Scientist: A tyrosine follows two prolines near the tail of our target, a MoaD/ThiS family protein from Flavobacteriales. The target's sequence is MPTKVLSFGMLSEITGSEFSVSAEDTKALESELFDRFPKLSEIKFAIAVNKKIVHEKTPLSQTDEIALMPPYSGG

The starting minibinder, 89 residues long, is PKSIKISVDELLKLLDKVLDKMGVEDDIKKEILDILRDVFKKIPVDEEDFEDVMQFMKDFVKFYLEGEIDDDEIDKYFDEFMEEVKKQQ

Computed backbone of the complex, before any changes:
Amino acid sequence: MPTKVLSFGMLSEITGSEFSVSAEDTKALESELFDRFPKLSEIKFAIAVNKKIVHEKTPLSQTDEIALMPPYSGG
Amino acid sequence: PKSIKISVDELLKLLDKVLDKMGVEDDIKKEILDILRDVFKKIPVDEEDFEDVMQFMKDFVKFYLEGEIDDDEIDKYFDEFMEEVKKQQ
Repeated sequence: MPTKVLSFGMLSEITGSEFSVSAEDTKALESELFDRFPKLSEIKFAIAVNKKIVHEKTPLSQTDEIALMPPYSGG
Repeated sequence: PKSIKISVDELLKLLDKVLDKMGVEDDIKKEILDILRDVFKKIPVDEEDFEDVMQFMKDFVKFYLEGEIDDDEIDKYFDEFMEEVKKQQ
């Protein structure tokens, strides 16, 4: 079942403001994102899960709030 | 401990003060505040713990300003501000 992702700032121009993923953790999420939106591989963005910015592989569930946070200067 | 009711406007006013103390330029500050305003409109914070929301904002600021301001400096100003708010409770 898909999990919802919200993109903010300039990222929404690449992915749209809201979309779904099937990834089971944040590393799989990155792979799915880069496959679907190759331009994201050129941009440093942060992944927030339930309002916590994560840096390590983190499990995801369908009820998680996933946000992509944009970098400085419209980067 | 009692839940603290926090409006998006109040959260952004607090962040505005912290960023000013850190010396963040006004244009950069506006960008950060605009992004977070949009986030909090779409991902509500009205039932969240104040400390957890402030931690989220601190972590975003660290990410957003990576390479511009040291993480230790960001920790310093956020932690000092949060401690002062707790003392006023």

How do they meet?

Colleague: That tyrosine, target Tyr72, shares a loop with Pro70 and Pro71. The binder's second and third helices and adjoining loops cover it, along with target strand residues Phe8 and Met69 and loop residues Lys44, Lys51 and Ile53. All structures and binding effects here are computed estimates that would need experimental confirmation.

Scientist: Substitutions are always in the binder, and the starting design is the current lead. In its loops, Ile43 touches target Leu6, Phe8 and Lys51, and Glu66 forms a salt bridge with target Lys44. Tyr64, in helix 3, rests on target Pro71 and Tyr72. Is Ile43Lys/Tyr64Ile/Glu66Tyr predicted to bind more tightly?

Colleague: No, predicted binding is far weaker, and the mutant finds no reliable placement. Lys43 may put an unwelcome charge between hydrophobic residues and another lysine, but the three effects can't be separated.

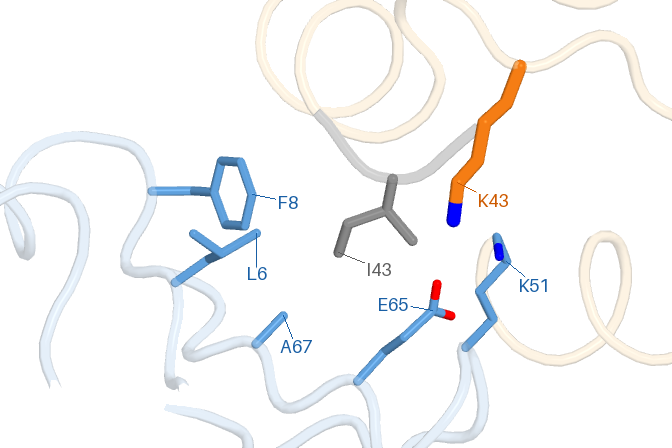
Ile43Lys overlaid on the earlier pose near target Leu6, Phe8 and Lys51, with the old side chain gray, the new one orange and the target blue. Dashes in these pictures mark polar contacts in a single prediction; the text counts only contacts that most of the models share.

Scientist: In helix 3, Phe60 touches target Met69, while Phe63 spans target Lys44, Phe45, Ala46, Pro70 and Pro71. Where does Phe60Glu/Phe63Val land?

Colleague: Far below the current lead in the predictions. Val63 reaches only target Ala46 and Ile53. Glu60 still meets Met69, but binder Phe56 no longer does. Shrinking one broad ring and replacing another with a charge probably spoils the hydrophobic packing.

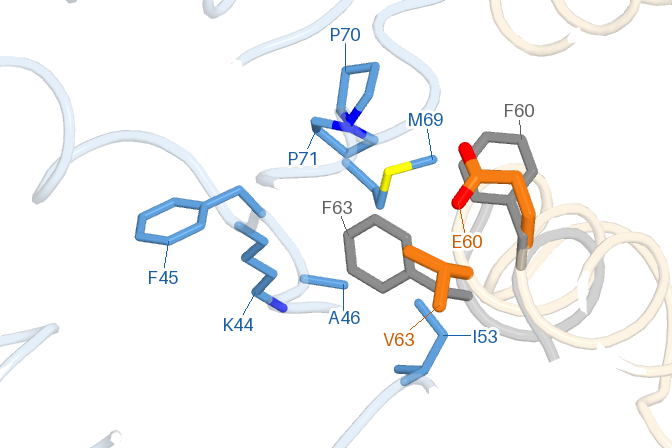
Phe60Glu/Phe63Val beside target Ala46, Ile53, Met69 and Pro70.

Scientist: Phe63Thr/Glu66Tyr changes that broad ring and the salt bridge to target Lys44. Does it help or harm?

Colleague: It harms predicted binding. Thr63 keeps only target Ala46, and Tyr66 lies against Lys44 without pairing charges. Threonine seems too small to reach both the lysine and the prolines.

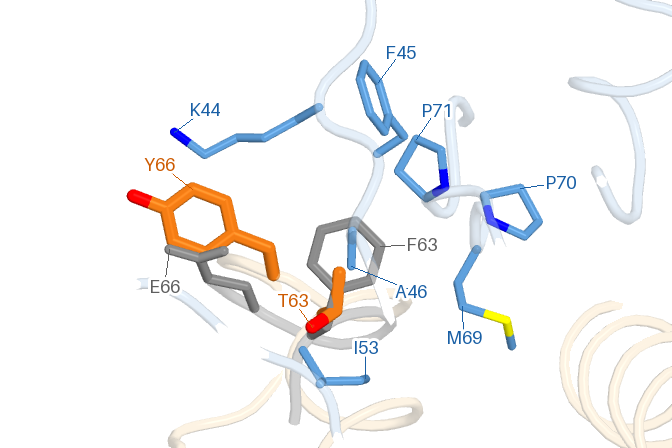
Phe63Thr/Glu66Tyr near target Lys44, Ala46, Pro70 and Pro71.

Scientist: Val39, in helix 2, touches target Phe8 and Met69, the methionine Phe60 also covers. Is binding preserved, improved or reduced with Val39Ala/Phe60Leu?

Colleague: Greatly reduced, by prediction. Ala39 keeps only Phe8. Leu60 touches target Ile53 and Met69, while binder Phe56 trades Met69 for target Ala48. Both replacements are nonpolar, so lost volume and altered shape are the likely trouble.

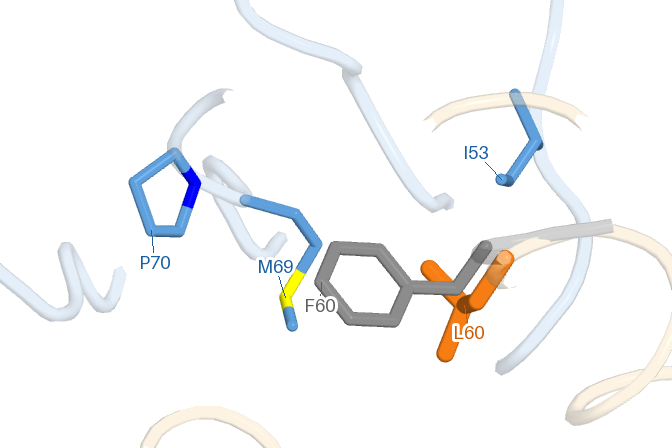
Phe60Leu beside target Ile53, Met69 and Pro70.

Scientist: In helix 2, Leu36 grazes target Met69 and Lys42 lies against target Phe8. Does Leu36Ala/Lys42Phe/Glu66Asn, which also changes the partner of target Lys44, bind more tightly?

Colleague: No, modelled binding is weaker. Phe42 keeps Phe8, but Ala36 and Asn66 make no lasting contact. Binder Ile43 also loses target Leu6 and Phe8, and Val45 loses target Lys51, which suggests that the loop after helix 2 is displaced.

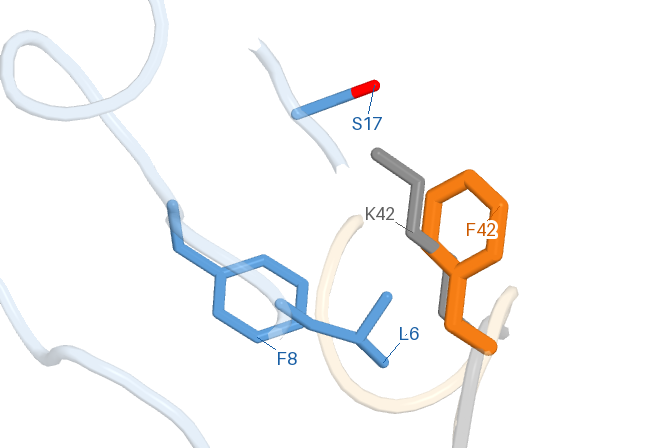
Lys42Phe near target Leu6, Phe8 and Ser17.

Scientist: Asp38, in helix 2, also touches target Phe8. Where does Asp38Thr/Phe60Lys/Tyr64Phe fall, given that it alters the contacts with target Met69, Pro71 and Tyr72 too?

Colleague: Far below the current lead, with no dependable predicted pose. Tyr64Phe removes only a hydroxyl, whereas Lys60 brings a charge toward Met69. I suspect the lysine, though nothing isolates it.

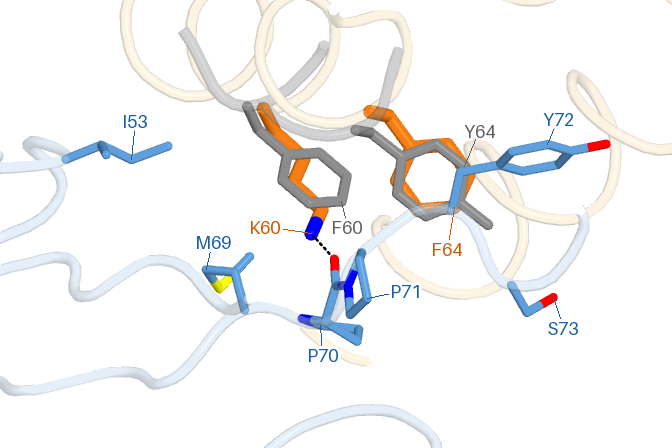
Phe60Lys/Tyr64Phe near target Met69, Pro70, Pro71 and Tyr72.

Scientist: Loop residue Glu48 forms a salt bridge with target Lys51. Tell me plainly whether Glu48Tyr/Phe63Ala, changing that and the ring across target Ala46 and the prolines, helps or harms.

Colleague: It harms predicted binding severely, and no trustworthy arrangement emerges. Tyrosine can't replace the negative charge, and a methyl group can't cover what a ring did. Either could contribute.

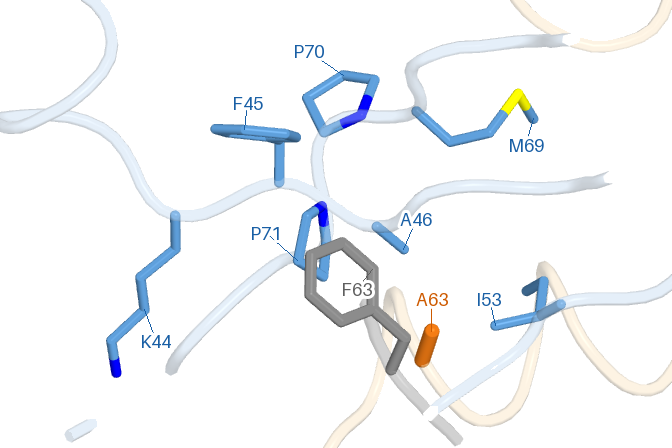
Phe63Ala near target Lys44, Phe45, Ala46, Pro70 and Pro71.

Scientist: Loop residue Val45 leans on target Lys51, and Phe60 on target Met69. Does binding hold up with Val45Ala/Phe60Thr?

Colleague: It is predicted to drop. Ala45 only brushes Lys51, and Thr60 only brushes target Ile53 and Met69. New contacts appear, including binder Glu31 on target Tyr72 and a hydrogen bond from Tyr64 to the target's Pro70 backbone, but apparently don't repay the lost packing.

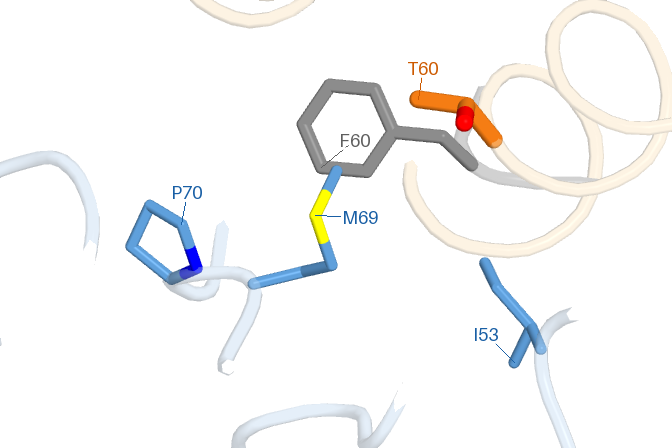
Phe60Thr beside target Ile53, Met69 and Pro70.

Scientist: Phe56, in helix 3, touches target Lys51, Ile53 and Met69. In the loop beyond, Glu66 pairs with target Lys44 and Glu68 grazes target Tyr72. Does Phe56Tyr/Glu66Asp/Glu68Lys bind more tightly?

Colleague: No, predicted binding is essentially unchanged, so the current lead stays. Tyr56 settles on target Ala48 and Lys51, Asp66 loses the salt bridge, and Lys68 still just grazes Tyr72. That bridge looks dispensable, and another aromatic ring seems acceptable at 56.

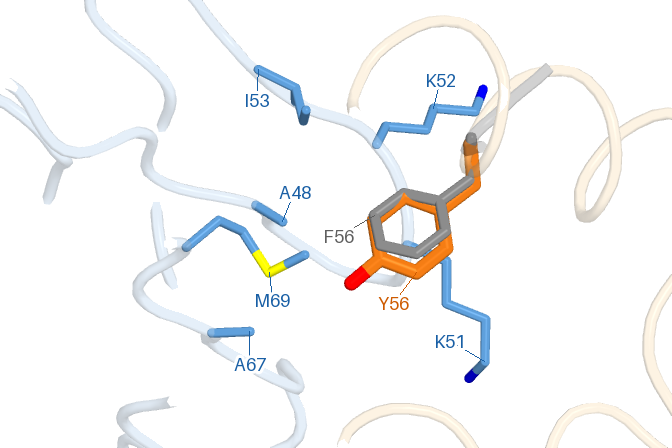
Phe56Tyr near target Ala48, Lys51, Ile53 and Met69.

Scientist: Lys42 touches target Phe8, Ile43 touches target Leu6, Phe8 and Lys51, and Tyr64 covers target Pro71 and Tyr72. Where does Lys42Arg/Ile43Leu/Tyr64Val land?

Colleague: Above the current lead in predicted binding, so all three substitutions carry forward. Arg42 lies against Leu6 and Phe8 and hydrogen-bonds to the backbone of target Ser7 and Ser17. Leu43 touches Leu6, Phe8 and target Glu65, with a backbone hydrogen bond to Lys51. Val64 only skims target Pro70 and Tyr72, but binder Glu31 now meets Tyr72 and hydrogen-bonds to target Ser73. Arginine's branched tip suits backbone carbonyls, so the added hydrogen bonds plausibly contribute, though the credit can't be divided.

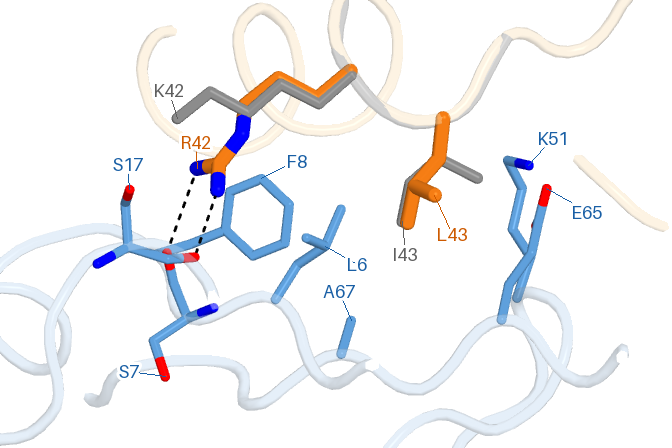
Lys42Arg/Ile43Leu near target Leu6, Ser7, Phe8, Ser17 and Lys51.

Scientist: Ile35, in helix 2, touches target Pro70, Arg42 holds those backbone bonds, and Val45 meets target Lys51. Is Ile35Leu/Arg42Gly/Val45Met a help or a harm?

Colleague: A harm, according to the prediction. Leu35 adds target Phe8 and Met45 keeps Lys51, but Gly42 loses arginine's hydrogen bonds, and binder Leu43 loses its own to Lys51. Glycine also tends to loosen helices, making it the likeliest cause.

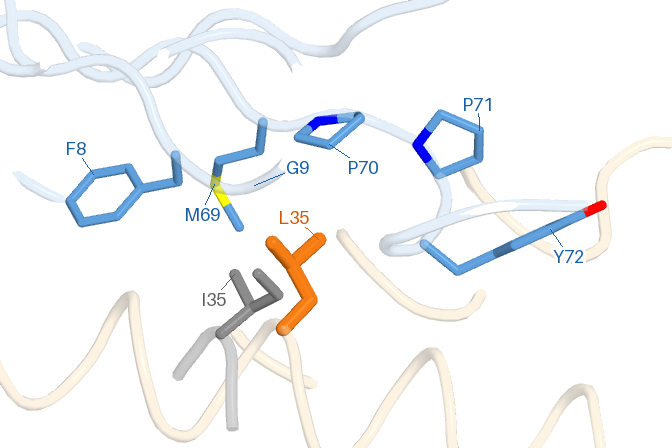
Ile35Leu near target Phe8 and Pro70.

Scientist: Glu48 pairs with target Lys51, although it sits near the like-charged target Glu65. Phe63 still spans target Lys44 and the prolines. Does Glu48Gly/Phe63Ser preserve, improve or reduce binding?

Colleague: It sharply reduces computed binding. Neither new residue holds any contact, and binder Leu43 and Val45 lose their links to Lys51. Any relief from charge repulsion is apparently outweighed. Every replacement of Phe63 accompanies a loss, though always with a second substitution.

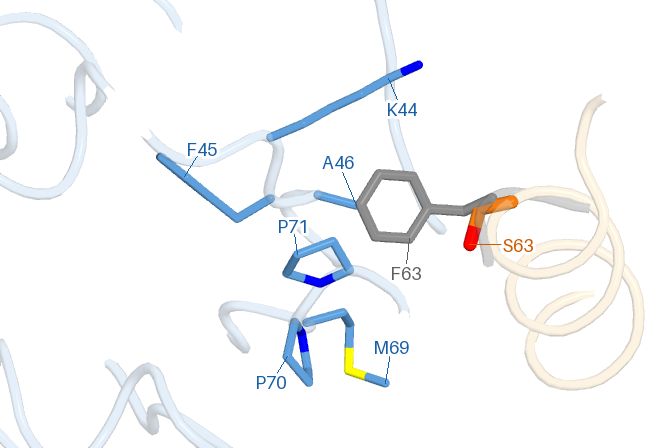
Phe63Ser near target Lys44, Ala46, Pro70 and Pro71.

Scientist: Glu31, in helix 2, touches target Tyr72 and hydrogen-bonds to Ser73, while Phe56 covers target Lys51, Ile53 and Met69. Is Glu31Met/Phe56Val a tighter binder?

Colleague: No, it is predicted to be much weaker. Met31 keeps Tyr72 but loses the Ser73 bonds, and Val56 reaches only Lys51. Binder Leu43 and Pro44 lose their backbone bonds to that lysine, so a large ring at 56 may help hold it in place.

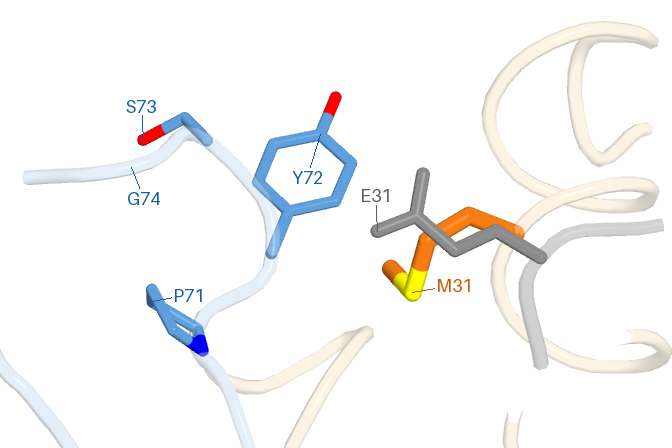
Glu31Met beside target Pro71, Tyr72 and Ser73.

Scientist: Ser3, in the binder's first loop, has no regular target contact, and Val64 skims target Pro70 and Tyr72. How does Ser3Lys/Val64Met rank?

Colleague: Higher in predicted binding, and it becomes the current lead with both substitutions. Met64 nestles against target Pro71 and Tyr72, and binder Glu31 adds packing against target Ser73. Lys3 makes no lasting contact, so methionine's flexible, nonpolar reach is the likelier explanation, though it isn't tested alone.

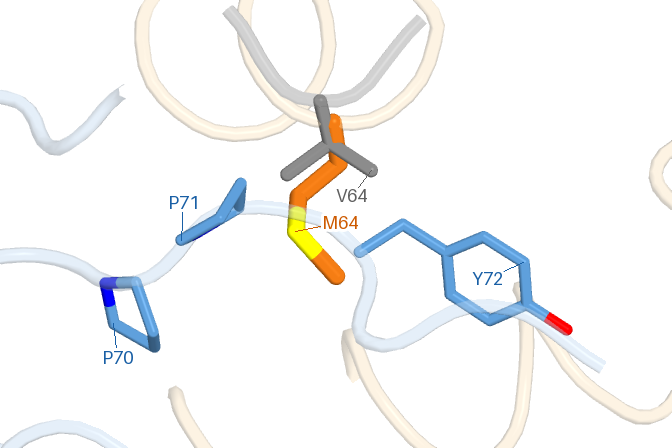
Val64Met beside target Pro70, Pro71 and Tyr72.

Scientist: Asp59, in helix 3, touches target Ile53, and Glu66 pairs with target Lys44. Does Asp59Leu/Glu66Leu help or hurt?

Colleague: It hurts modelled binding. Leu59 still touches Ile53, Leu66 makes no stable contact, and binder Phe63 loses Lys44. Since the salt bridge seemed dispensable earlier, the contacts don't fully explain this. Leucines may simply be poorly suited to these polar positions.

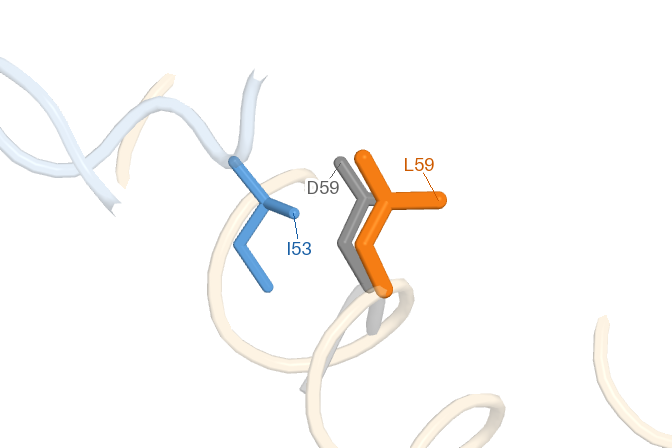
Asp59Leu beside target Ile53.

Scientist: Ile28, in helix 2, touches target Tyr72, and Met64 covers that ring and Pro71. Is binding kept, raised or lowered by Ile28Leu/Met64Asp?

Colleague: Lowered, in the prediction. Leu28 keeps Tyr72, while Asp64 makes only glancing contact with it and the prolines. A short, charged side chain probably suits those rings poorly, which fits the case for methionine.

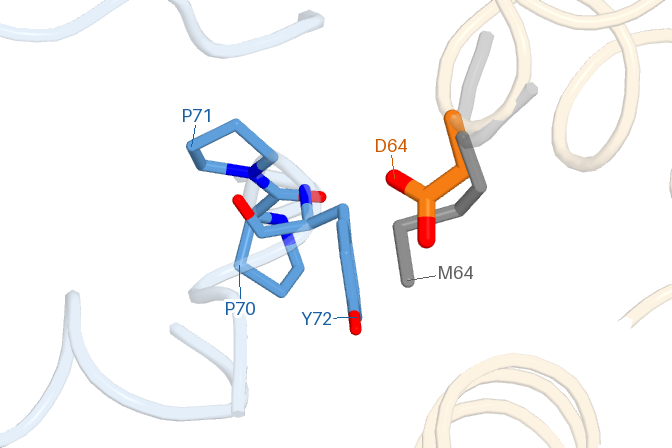
Met64Asp beside target Pro70, Pro71 and Tyr72.

Scientist: Asp27, in helix 2, grazes target Tyr72. Arg42 and Leu43 cover target Leu6 and Phe8 and hydrogen-bond nearby. Does Asp27Tyr/Arg42Lys/Leu43Val bind more tightly?

Colleague: No, far more weakly by prediction. Tyr27 does settle on Tyr72, but Lys42 keeps only Phe8, Val43 only target Lys51, and their hydrogen bonds vanish. Lysine preserves the charge, so arginine's shape and bonding, along with leucine's reach, seem to be what is missing.

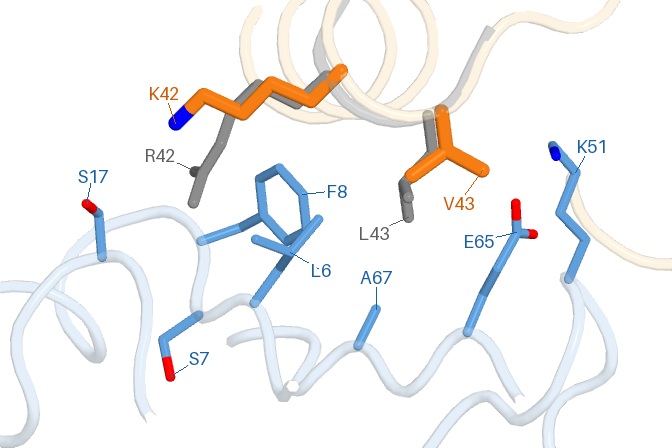
Arg42Lys/Leu43Val near target Leu6, Ser7, Phe8, Ser17 and Lys51.

Scientist: Asp38 touches target Phe8, and Glu66 pairs with target Lys44. Where does Asp38Glu/Glu66Asp land?

Colleague: On par in predicted binding, and it isn't carried forward. Glu38 keeps Phe8 and adds a hydrogen bond to the target's Gly9 backbone, while Asp66 retains the salt bridge this time. Both positions seem to accept either acid, and the extra bond brings no clear gain.

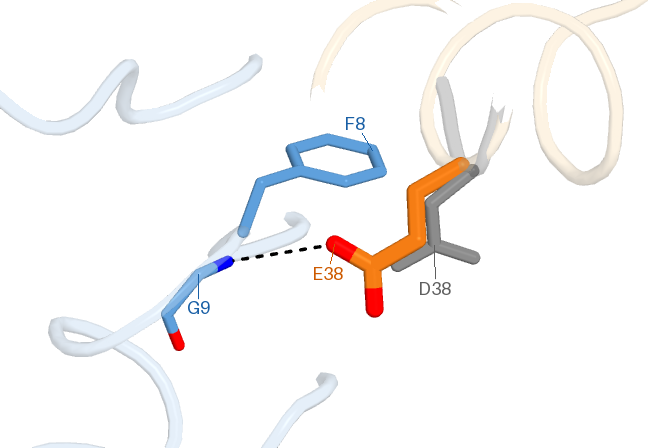
Asp38Glu beside target Phe8 and Gly9.

Scientist: Glu31 bonds to target Ser73, Arg42 to the target's Ser7 and Ser17 backbone, and Phe56 covers target Lys51, Ile53 and Met69. Does Glu31Arg/Arg42His/Phe56Leu help or harm?

Colleague: It does considerable harm to predicted binding. Arg31 bonds to the target's Pro71 backbone instead of Ser73, His42 keeps only target Phe8, and Leu56 loses Met69. Binder Leu43 and Val45 also lose their hold on Lys51. Several supports probably weaken together.

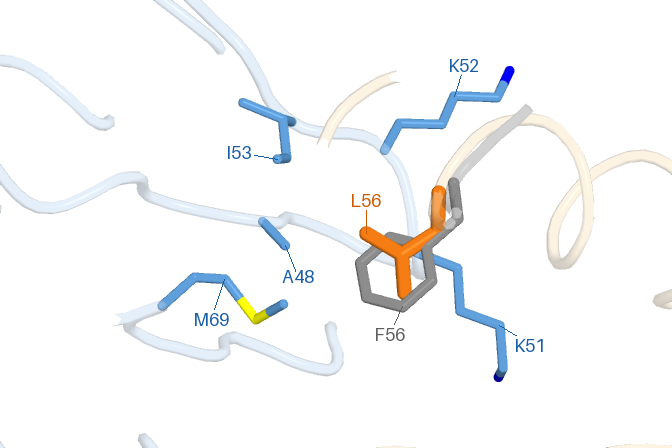
Phe56Leu near target Lys51, Ile53 and Met69.

Scientist: Which design comes out best overall?

Colleague: Ser3Lys/Lys42Arg/Ile43Leu/Tyr64Met, which is predicted to bind far better than the start, with a confidently modelled interface. Its sequence is PKKIKISVDELLKLLDKVLDKMGVEDDIKKEILDILRDVFKRLPVDEEDFEDVMQFMKDFVKFMLEGEIDDDEIDKYFDEFMEEVKKQQ

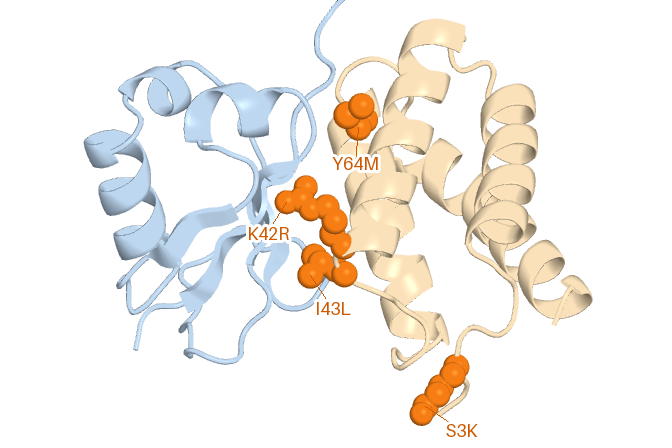
The final complex, with the target pale blue, the binder pale orange and the side chains that differ from the start as orange spheres.

Scientist: So what does this target want from a binder?

Colleague: The predictions favor an aromatic center, with binder Phe63 across target Ala46 and the prolines, Phe60 and Val39 on target Met69, and phenylalanine or tyrosine at 56 beside target Lys51. On one flank, they favor Arg42 and Leu43 covering target Leu6 and Phe8 and making hydrogen bonds, with Val45 and Glu48 against Lys51. On the other, they favor Met64 on target Pro71 and Tyr72, and Glu31 bonding to target Ser73. Either acid seems acceptable at 38 and 66.

These assignments are inferences, since substitutions always come in groups. The predictions argue against shrinking the central rings, placing charges at 43, 60 or 64, giving up the hydrogen bonds at 31 and 42, or replacing the acids at 59 and 66 with hydrophobic side chains.